# Minibinder design against archaeal CRISPR-associated endonuclease Cas2

Target sequence: MLVYLYDLKSSVKDYNRLKRNFYYHLNKNGYNQYFWKTKSVLVAPDEMERALDGFFKDFNKFVVAYKIHTDSIEEME

Starting binder: SSRPLSPEQRGRLGRLVDKAMRNLAEFVAEEERSPKPTMSPEKLERFARASARLLRAIREGGQERTPEVRRELEELRREFEELAREQ

The two are predicted to dock like this:
């Protein structure tokens, strides 16, 4: 089991457009099924790691994210 | 796979955890006053407690307490699976 804890950088230029785009793609990929009742936390099975890592990497200039495994906490690049 | 977090990274993580805790509290309050809640009061309490335990463990364990974070993640997984089955 993986947890992604993230926050959107509200200080960036075009914040509202980037926020809409982020959630559009998150929902389009079906990752919204992993929300832990709040949007700032995804709880996902281990097999989703590669896909979710790629997704957060695509948004890394806009999103601060931490990936939590059973034995580590990692700030995503 | 992981290096110790820098002081700057720990600060960012802490602020993110604090925000997630506030979002959790707001979610609970909205559910409690909702005319059409998404979960029963018992399930809401269990979800909130498990989520708060995980978030506190992440804040503390990201420095030295990996086995504690593992325990809370496993507990949260059980709660998540139980909630999903009751849909």
């Amino acid at each position: 089991m993986l947890v992604y804890l993230y926050d959107l950088k509200s200080s960036v230029k075009d914040y509202n457009r980037l926020k809409r785009n982020f959630y559009y793609h998150l929902n389009k990929n079906g990752y919204n099924q992993y929300f832990w009742k709040t949007k700032s936390v995804l709880v996902a099975p281990d097999e989703m790691e590669r896909a979710l890592d790629g997704f957060f990497k695509d948004f890394n200039k806009f999103v601060v994210a931490y990936k939590i495994h059973t034995d580590s906490i990692e700030e995503m690049e | 796979s992981s290096r110790p977090l820098s002081p700057e990274q720990r600060g960012r993580l802490g602020r993110l955890v604090d925000k997630a805790m506030r979002n959790l509290a707001e979610f609970v309050a909205e559910e409690e006053r909702s005319p059409k809640p998404t979960m029963s009061p018992e399930k809401l309490e269990r979800f909130a407690r498990a989520s708060a335990r995980l978030l506190r463990a992440i804040r503390e364990g990201g420095q030295e307490r990996t086995p504690e974070v593992r325990r809370e993640l496993e507990e949260l997984r059980r709660e998540f699976e139980e909630l999903a089955r009751e849909q």

All structures and binding outcomes here are computed predictions, and none has been measured.

Round 1. The starting binder receives Val17→Ile and Ala84→Arg. Val17 grazes target Leu5, and Ala84, in the third helix, has no stable target contact. The variant is predicted to bind more tightly and becomes the working design. Ile17 still only grazes Leu5, while the long Arg84 reaches target Gln33 and Tyr34. The extra reach may help, though the two substitutions are not separated here.

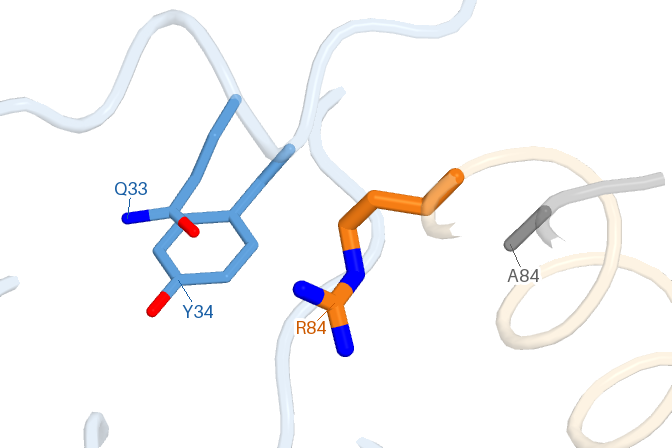
Ala84→Arg beside target Gln33 and Tyr34, with the old side chain in gray, the new one in orange and target residues in blue. In every panel, a dashed line is a polar contact in that particular model; a bond that most other predictions lack is treated as absent in the text.

Round 2. Leu13→Val and Ile58→Phe alter residues that rest on target Tyr66 and Ile73, and on target Ile68, respectively. This binder should bind less avidly than the working design and is set aside. Val13 keeps both partners and Phe58 adds target Val3, but binder Gln9 loses its backbone hydrogen bond to Tyr66 and binder Leu54 shifts from Val3 to Met1. The resized side chains may disturb their neighbours' fit.

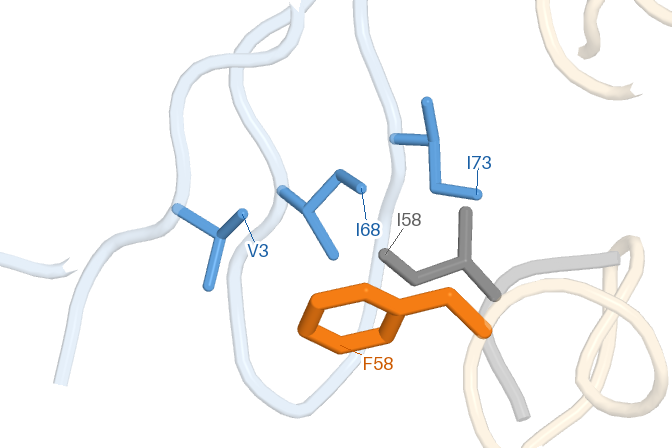
Ile58→Phe with target Val3, Ile68 and Ile73.

Round 3. Arg12→Asn is paired with Phe80→His. Arg12 lies against target Tyr66 and forms a salt bridge with Glu75, while Phe80 sits on target Trp36 and Val43. With both in place, predicted binding is weaker, and neither is kept. Asn12 merely brushes Tyr66 and His80 has no lasting contact. Losing either the charge pair or the hydrophobic packing could account for this.

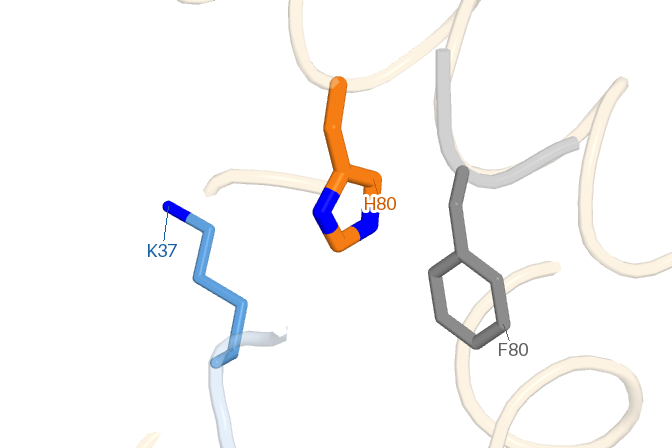
Phe80→His near target Lys37, with the old binder laid onto the new pose.

Round 4. Arg3→Glu reverses a charge in the binder's opening loop, where Arg3 lightly touches target Ile73. In terms of modelled binding this is an improvement, and it joins the working design. Glu3 has no regular target partner, so contacts do not explain the gain.

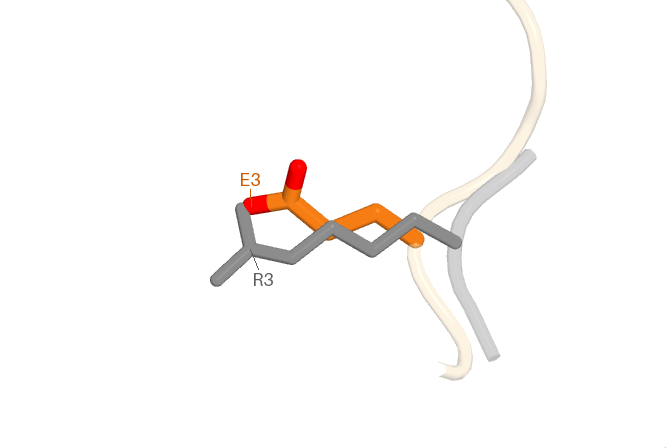
Arg3→Glu, with no target residue close enough to draw.

Round 5. Ile17→Val restores the original residue in the first helix, where Ile17 skims target Leu5. The complex is predicted to be much less tight, so isoleucine stays. Val17 skims Leu5 too. Isoleucine's extra carbon apparently matters in this background, perhaps for packing within the binder, but the target contacts do not show why.

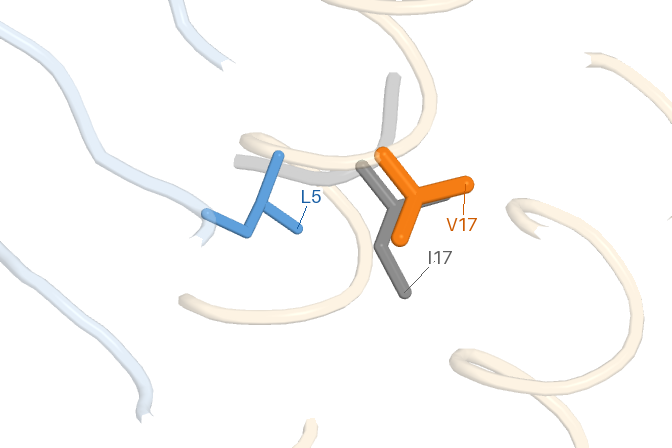
Ile17→Val beside target Leu5.

Round 6. Ile17→Met and Arg70→Ser replace residues in marginal contact with target Leu5, and with target Thr70 and Asp71, respectively. The binder should bind far less avidly, and the pair is dropped. No reliable bound pose emerges. Position 17 may need isoleucine's particular shape, but removing a positive charge near Asp71 could also contribute.

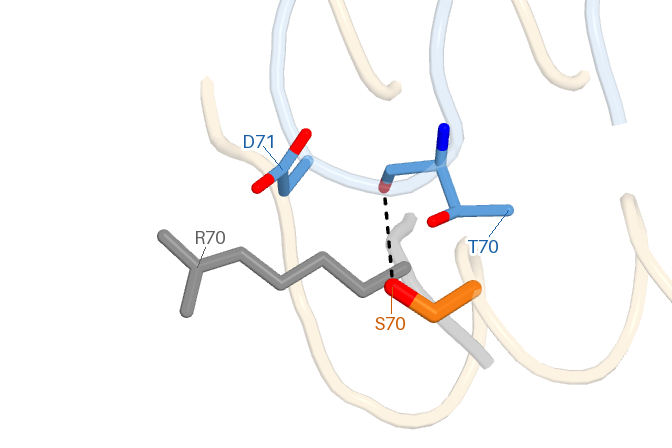
Arg70→Ser with target Thr70 and Asp71.

Round 7. Phe27→Glu and Gln87→Ile both face target Lys37, which Phe27 leans on and Gln87 just reaches. With these in place, computed binding is much weaker, and the working design stands. The variant cannot be placed with confidence. Glutamate could pair with lysine, but an aromatic ring against the lysine's carbon chain may be worth more; the share due to Ile87 is unknown.

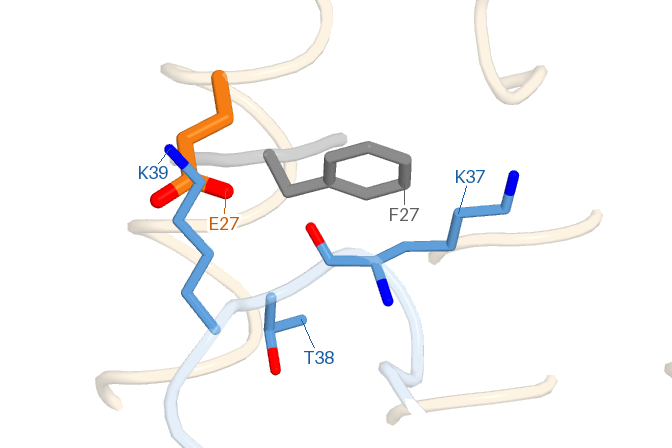
Phe27→Glu near target Lys37, Thr38 and Lys39, with the variant laid onto the earlier pose.

Round 8. Leu83→Ala shortens a third-helix residue that has no persistent target contact in the working design. For predicted binding it is a large step backward and is discarded. The pose becomes uncertain. Leu83 does meet target Trp36 in the starting binder, so its bulk may support that patch or the binder's own fold.

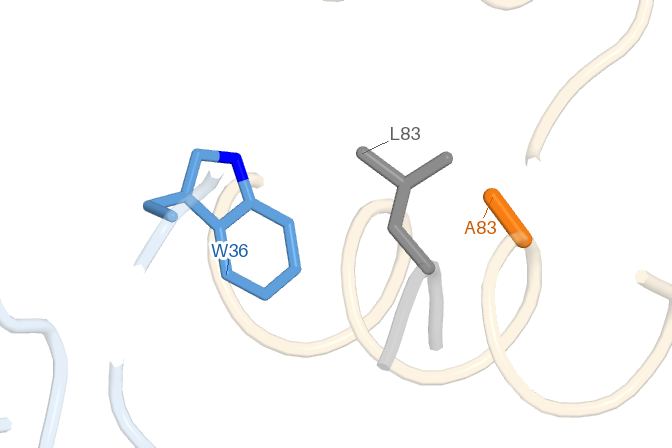
Leu83→Ala near target Trp36, with the variant laid onto the earlier pose.

Round 9. Leu54→Ala trims a second-helix side chain that covers target Met1 and Val3. The variant is predicted to bind far less tightly, so leucine remains. No dependable pose is found, probably because a methyl group cannot fill this hydrophobic site.

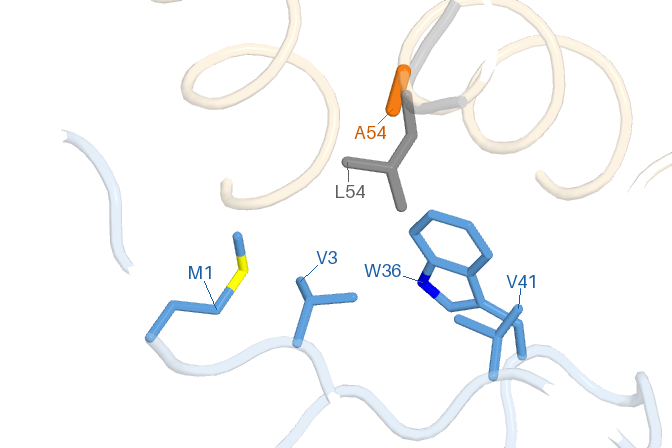
Leu54→Ala with target Met1, Val3, Trp36 and Val41.

Round 10. Met39→Gln changes a binder loop residue that lies along target Lys37. This binder should bind less avidly and is not carried forward. Gln39 makes no steady contact, and binder Leu5 and Lys19 stop packing against target Ile73 and Asp7, respectively. A nonpolar side chain seems to suit the lysine's carbon chain better than an amide does.

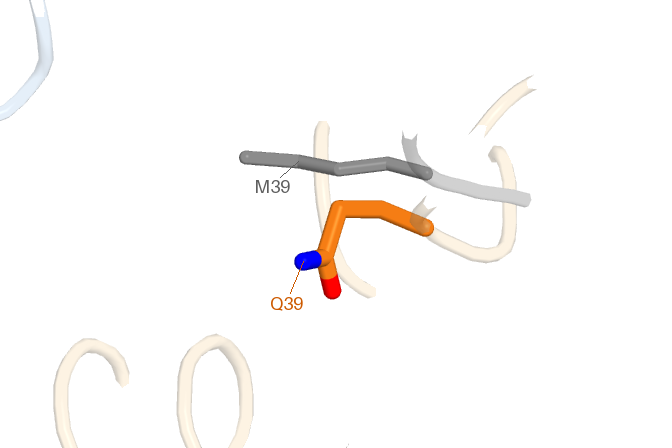
Met39→Gln, with the old binder laid onto the new pose and no target residue close enough to draw.

Round 11. Leu24→Val comes with Gln87→Asp. Leu24 presses on target Thr38, and the terminal Gln87 brushes target Lys37. With both in place, predicted binding is much stronger, and this becomes the working design. Val24 only grazes Thr38 and Asp87 has no stable partner. Elsewhere, binder Ser51 hydrogen-bonds to target Trp36, Phe80 reaches target Met1, and Arg84 hydrogen-bonds to the backbone of target Tyr34. The binder may seat better, though neither substitution can be credited alone.

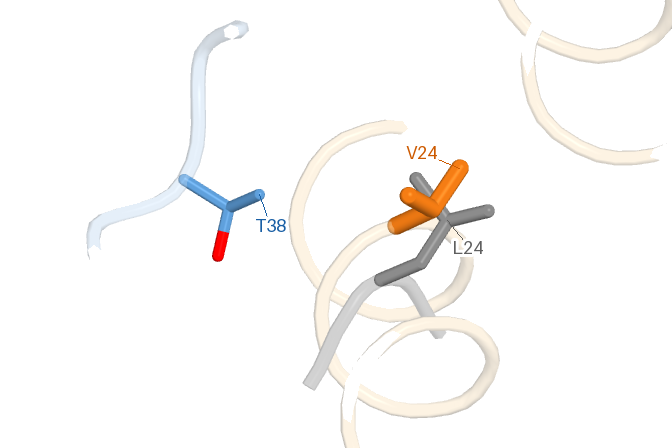
Leu24→Val beside target Thr38.

Round 12. Leu13→Ile moves the branch point of a side chain resting on target Tyr66. In modelled binding it is a step backward, and leucine is retained. Ile13 still meets Tyr66, and binder Asn23 gains contact with target Thr38, but binder Leu5 leaves Tyr66 and Gln9 loses its backbone hydrogen bond there. That bond also disappears with valine in round 2, suggesting that branching next to the backbone fits poorly here.

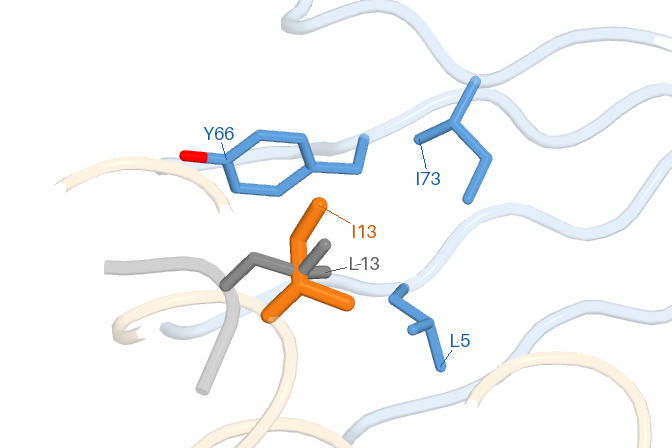
Leu13→Ile with target Leu5, Tyr66 and Ile73.

Round 13. Arg12→Pro and Leu73→Ile are made together. Arg12 contacts target Tyr66 and pairs with Glu75, while Leu73 sits against target Thr70. The complex is predicted to be far less tight, and both are rejected. Pro12 hardly reaches Tyr66 and forms no salt bridge, and Ile73 of the binder only skims target Met1 and Thr70. Proline may also distort the first helix, but its effect is not isolated.

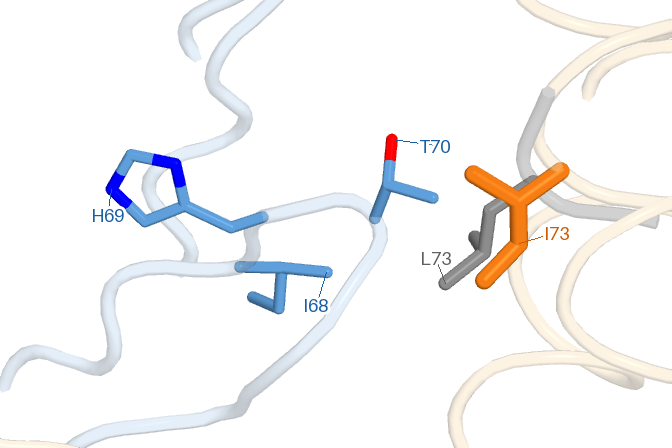
Binder Leu73→Ile with target Ile68, His69 and Thr70.

Round 14. Leu13→Arg and Phe47→Ala replace residues lying on target Tyr66, and on target Trp36 and Lys37, respectively. The binder should bind much less avidly, leaving the working design unchanged. There is no trustworthy pose. Either placing a charge in a hydrophobic contact or removing the ring beside Trp36 could be responsible.

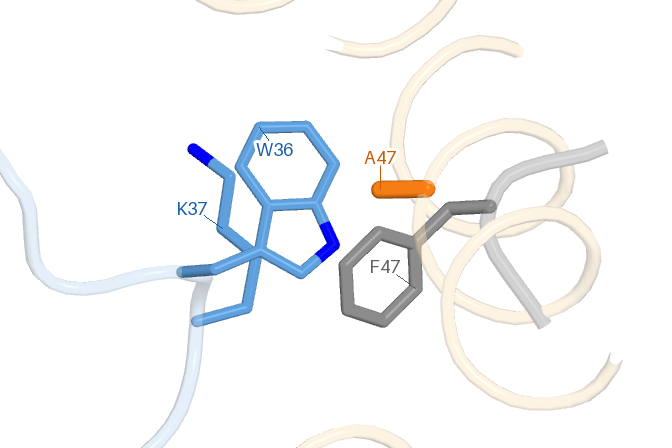
Phe47→Ala with target Trp36 and Lys37.

Round 15. Leu54→Gln puts a polar side chain of similar size where leucine meets target Val3. With it in place, computed binding is far weaker, and it is not adopted. The binder again lacks a reliable pose. Taken with alanine in round 9, this suggests the position needs both bulk and nonpolar character.

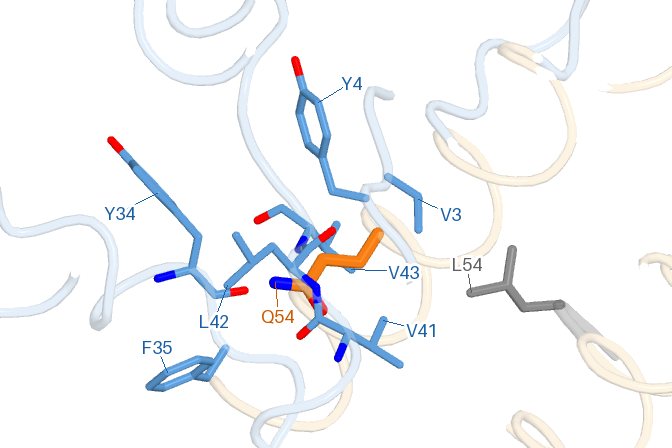
Leu54→Gln near target Val3, Val41 and Val43, with the variant laid onto the earlier pose.

Round 16. Phe80→Met exchanges the ring that sits among target Met1, Trp36 and Val43. In terms of predicted binding this is an improvement, and it enters the working design. Met80 keeps the same partners, so the contacts alone do not explain it. A flexible hydrophobic chain may fit between them more easily.

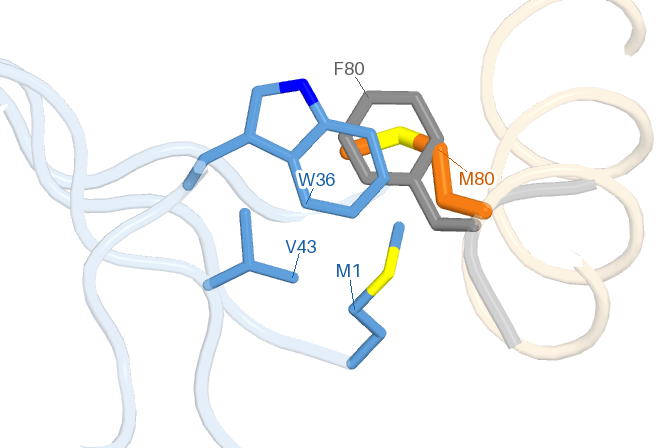
Phe80→Met with target Met1, Trp36 and Val43.

Round 17. Val24→Leu accompanies Arg84→Glu. Val24 grazes target Thr38, and Arg84 hydrogen-bonds to the backbone of target Tyr34, Phe35 and Val43. The variant is predicted to bind much less tightly and is set aside. Leu24 also just grazes Thr38, while Glu84 has no lasting contact and binder Leu83 leaves target Trp36, although other residues gain contact with it. Glutamate cannot donate hydrogen bonds to backbone carbonyls, a likely cause, but Leu24 may share the cost.

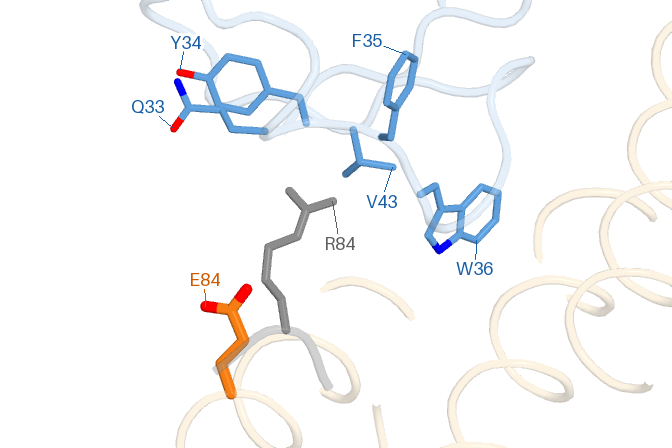
Arg84→Glu with target Gln33, Tyr34, Phe35, Trp36 and Val43.

The best design overall is that of round 16, carrying Arg3→Glu, Val17→Ile, Leu24→Val, Phe80→Met, Ala84→Arg and Gln87→Asp. Its interface is confidently modelled, and it is predicted to bind far better than the starting binder.

Final binder: SSEPLSPEQRGRLGRLIDKAMRNVAEFVAEEERSPKPTMSPEKLERFARASARLLRAIREGGQERTPEVRRELEELRREMEELRRED

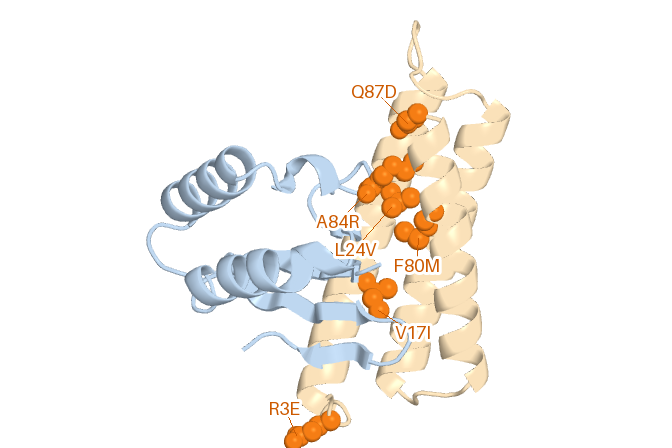
The final complex, with the target in pale blue, the binder in pale orange and the side chains that differ from the start as orange spheres.

Against this target, the predictions favor a hydrophobic core of contacts: binder Leu54 on target Val3, Met80 among target Met1, Trp36 and Val43, and Leu13 on target Tyr66. Leu83 and Ile17 are also preferred over smaller residues. The final model further places binder Leu16 across the target's strands, Phe47 on target Trp36 and Lys37, and Phe27 and Met39 along Lys37.

Around this core, the favored design has well-matched polar groups. Binder Arg12, Lys19 and Asp87 form salt bridges with target Glu75, Asp7 and Lys37, respectively, while binder Arg84, Gln9 and Ser51 supply hydrogen bonds. Glu3 and the Val24–Asp87 combination are also favored. The predictions argue against small or polar residues at binder position 54, glutamine at 39, alanine at 83, valine at 17 and isoleucine at 13. Replacing Arg12, Phe27, Phe47 or Arg84 also looks unfavorable, though each is tested only alongside another substitution.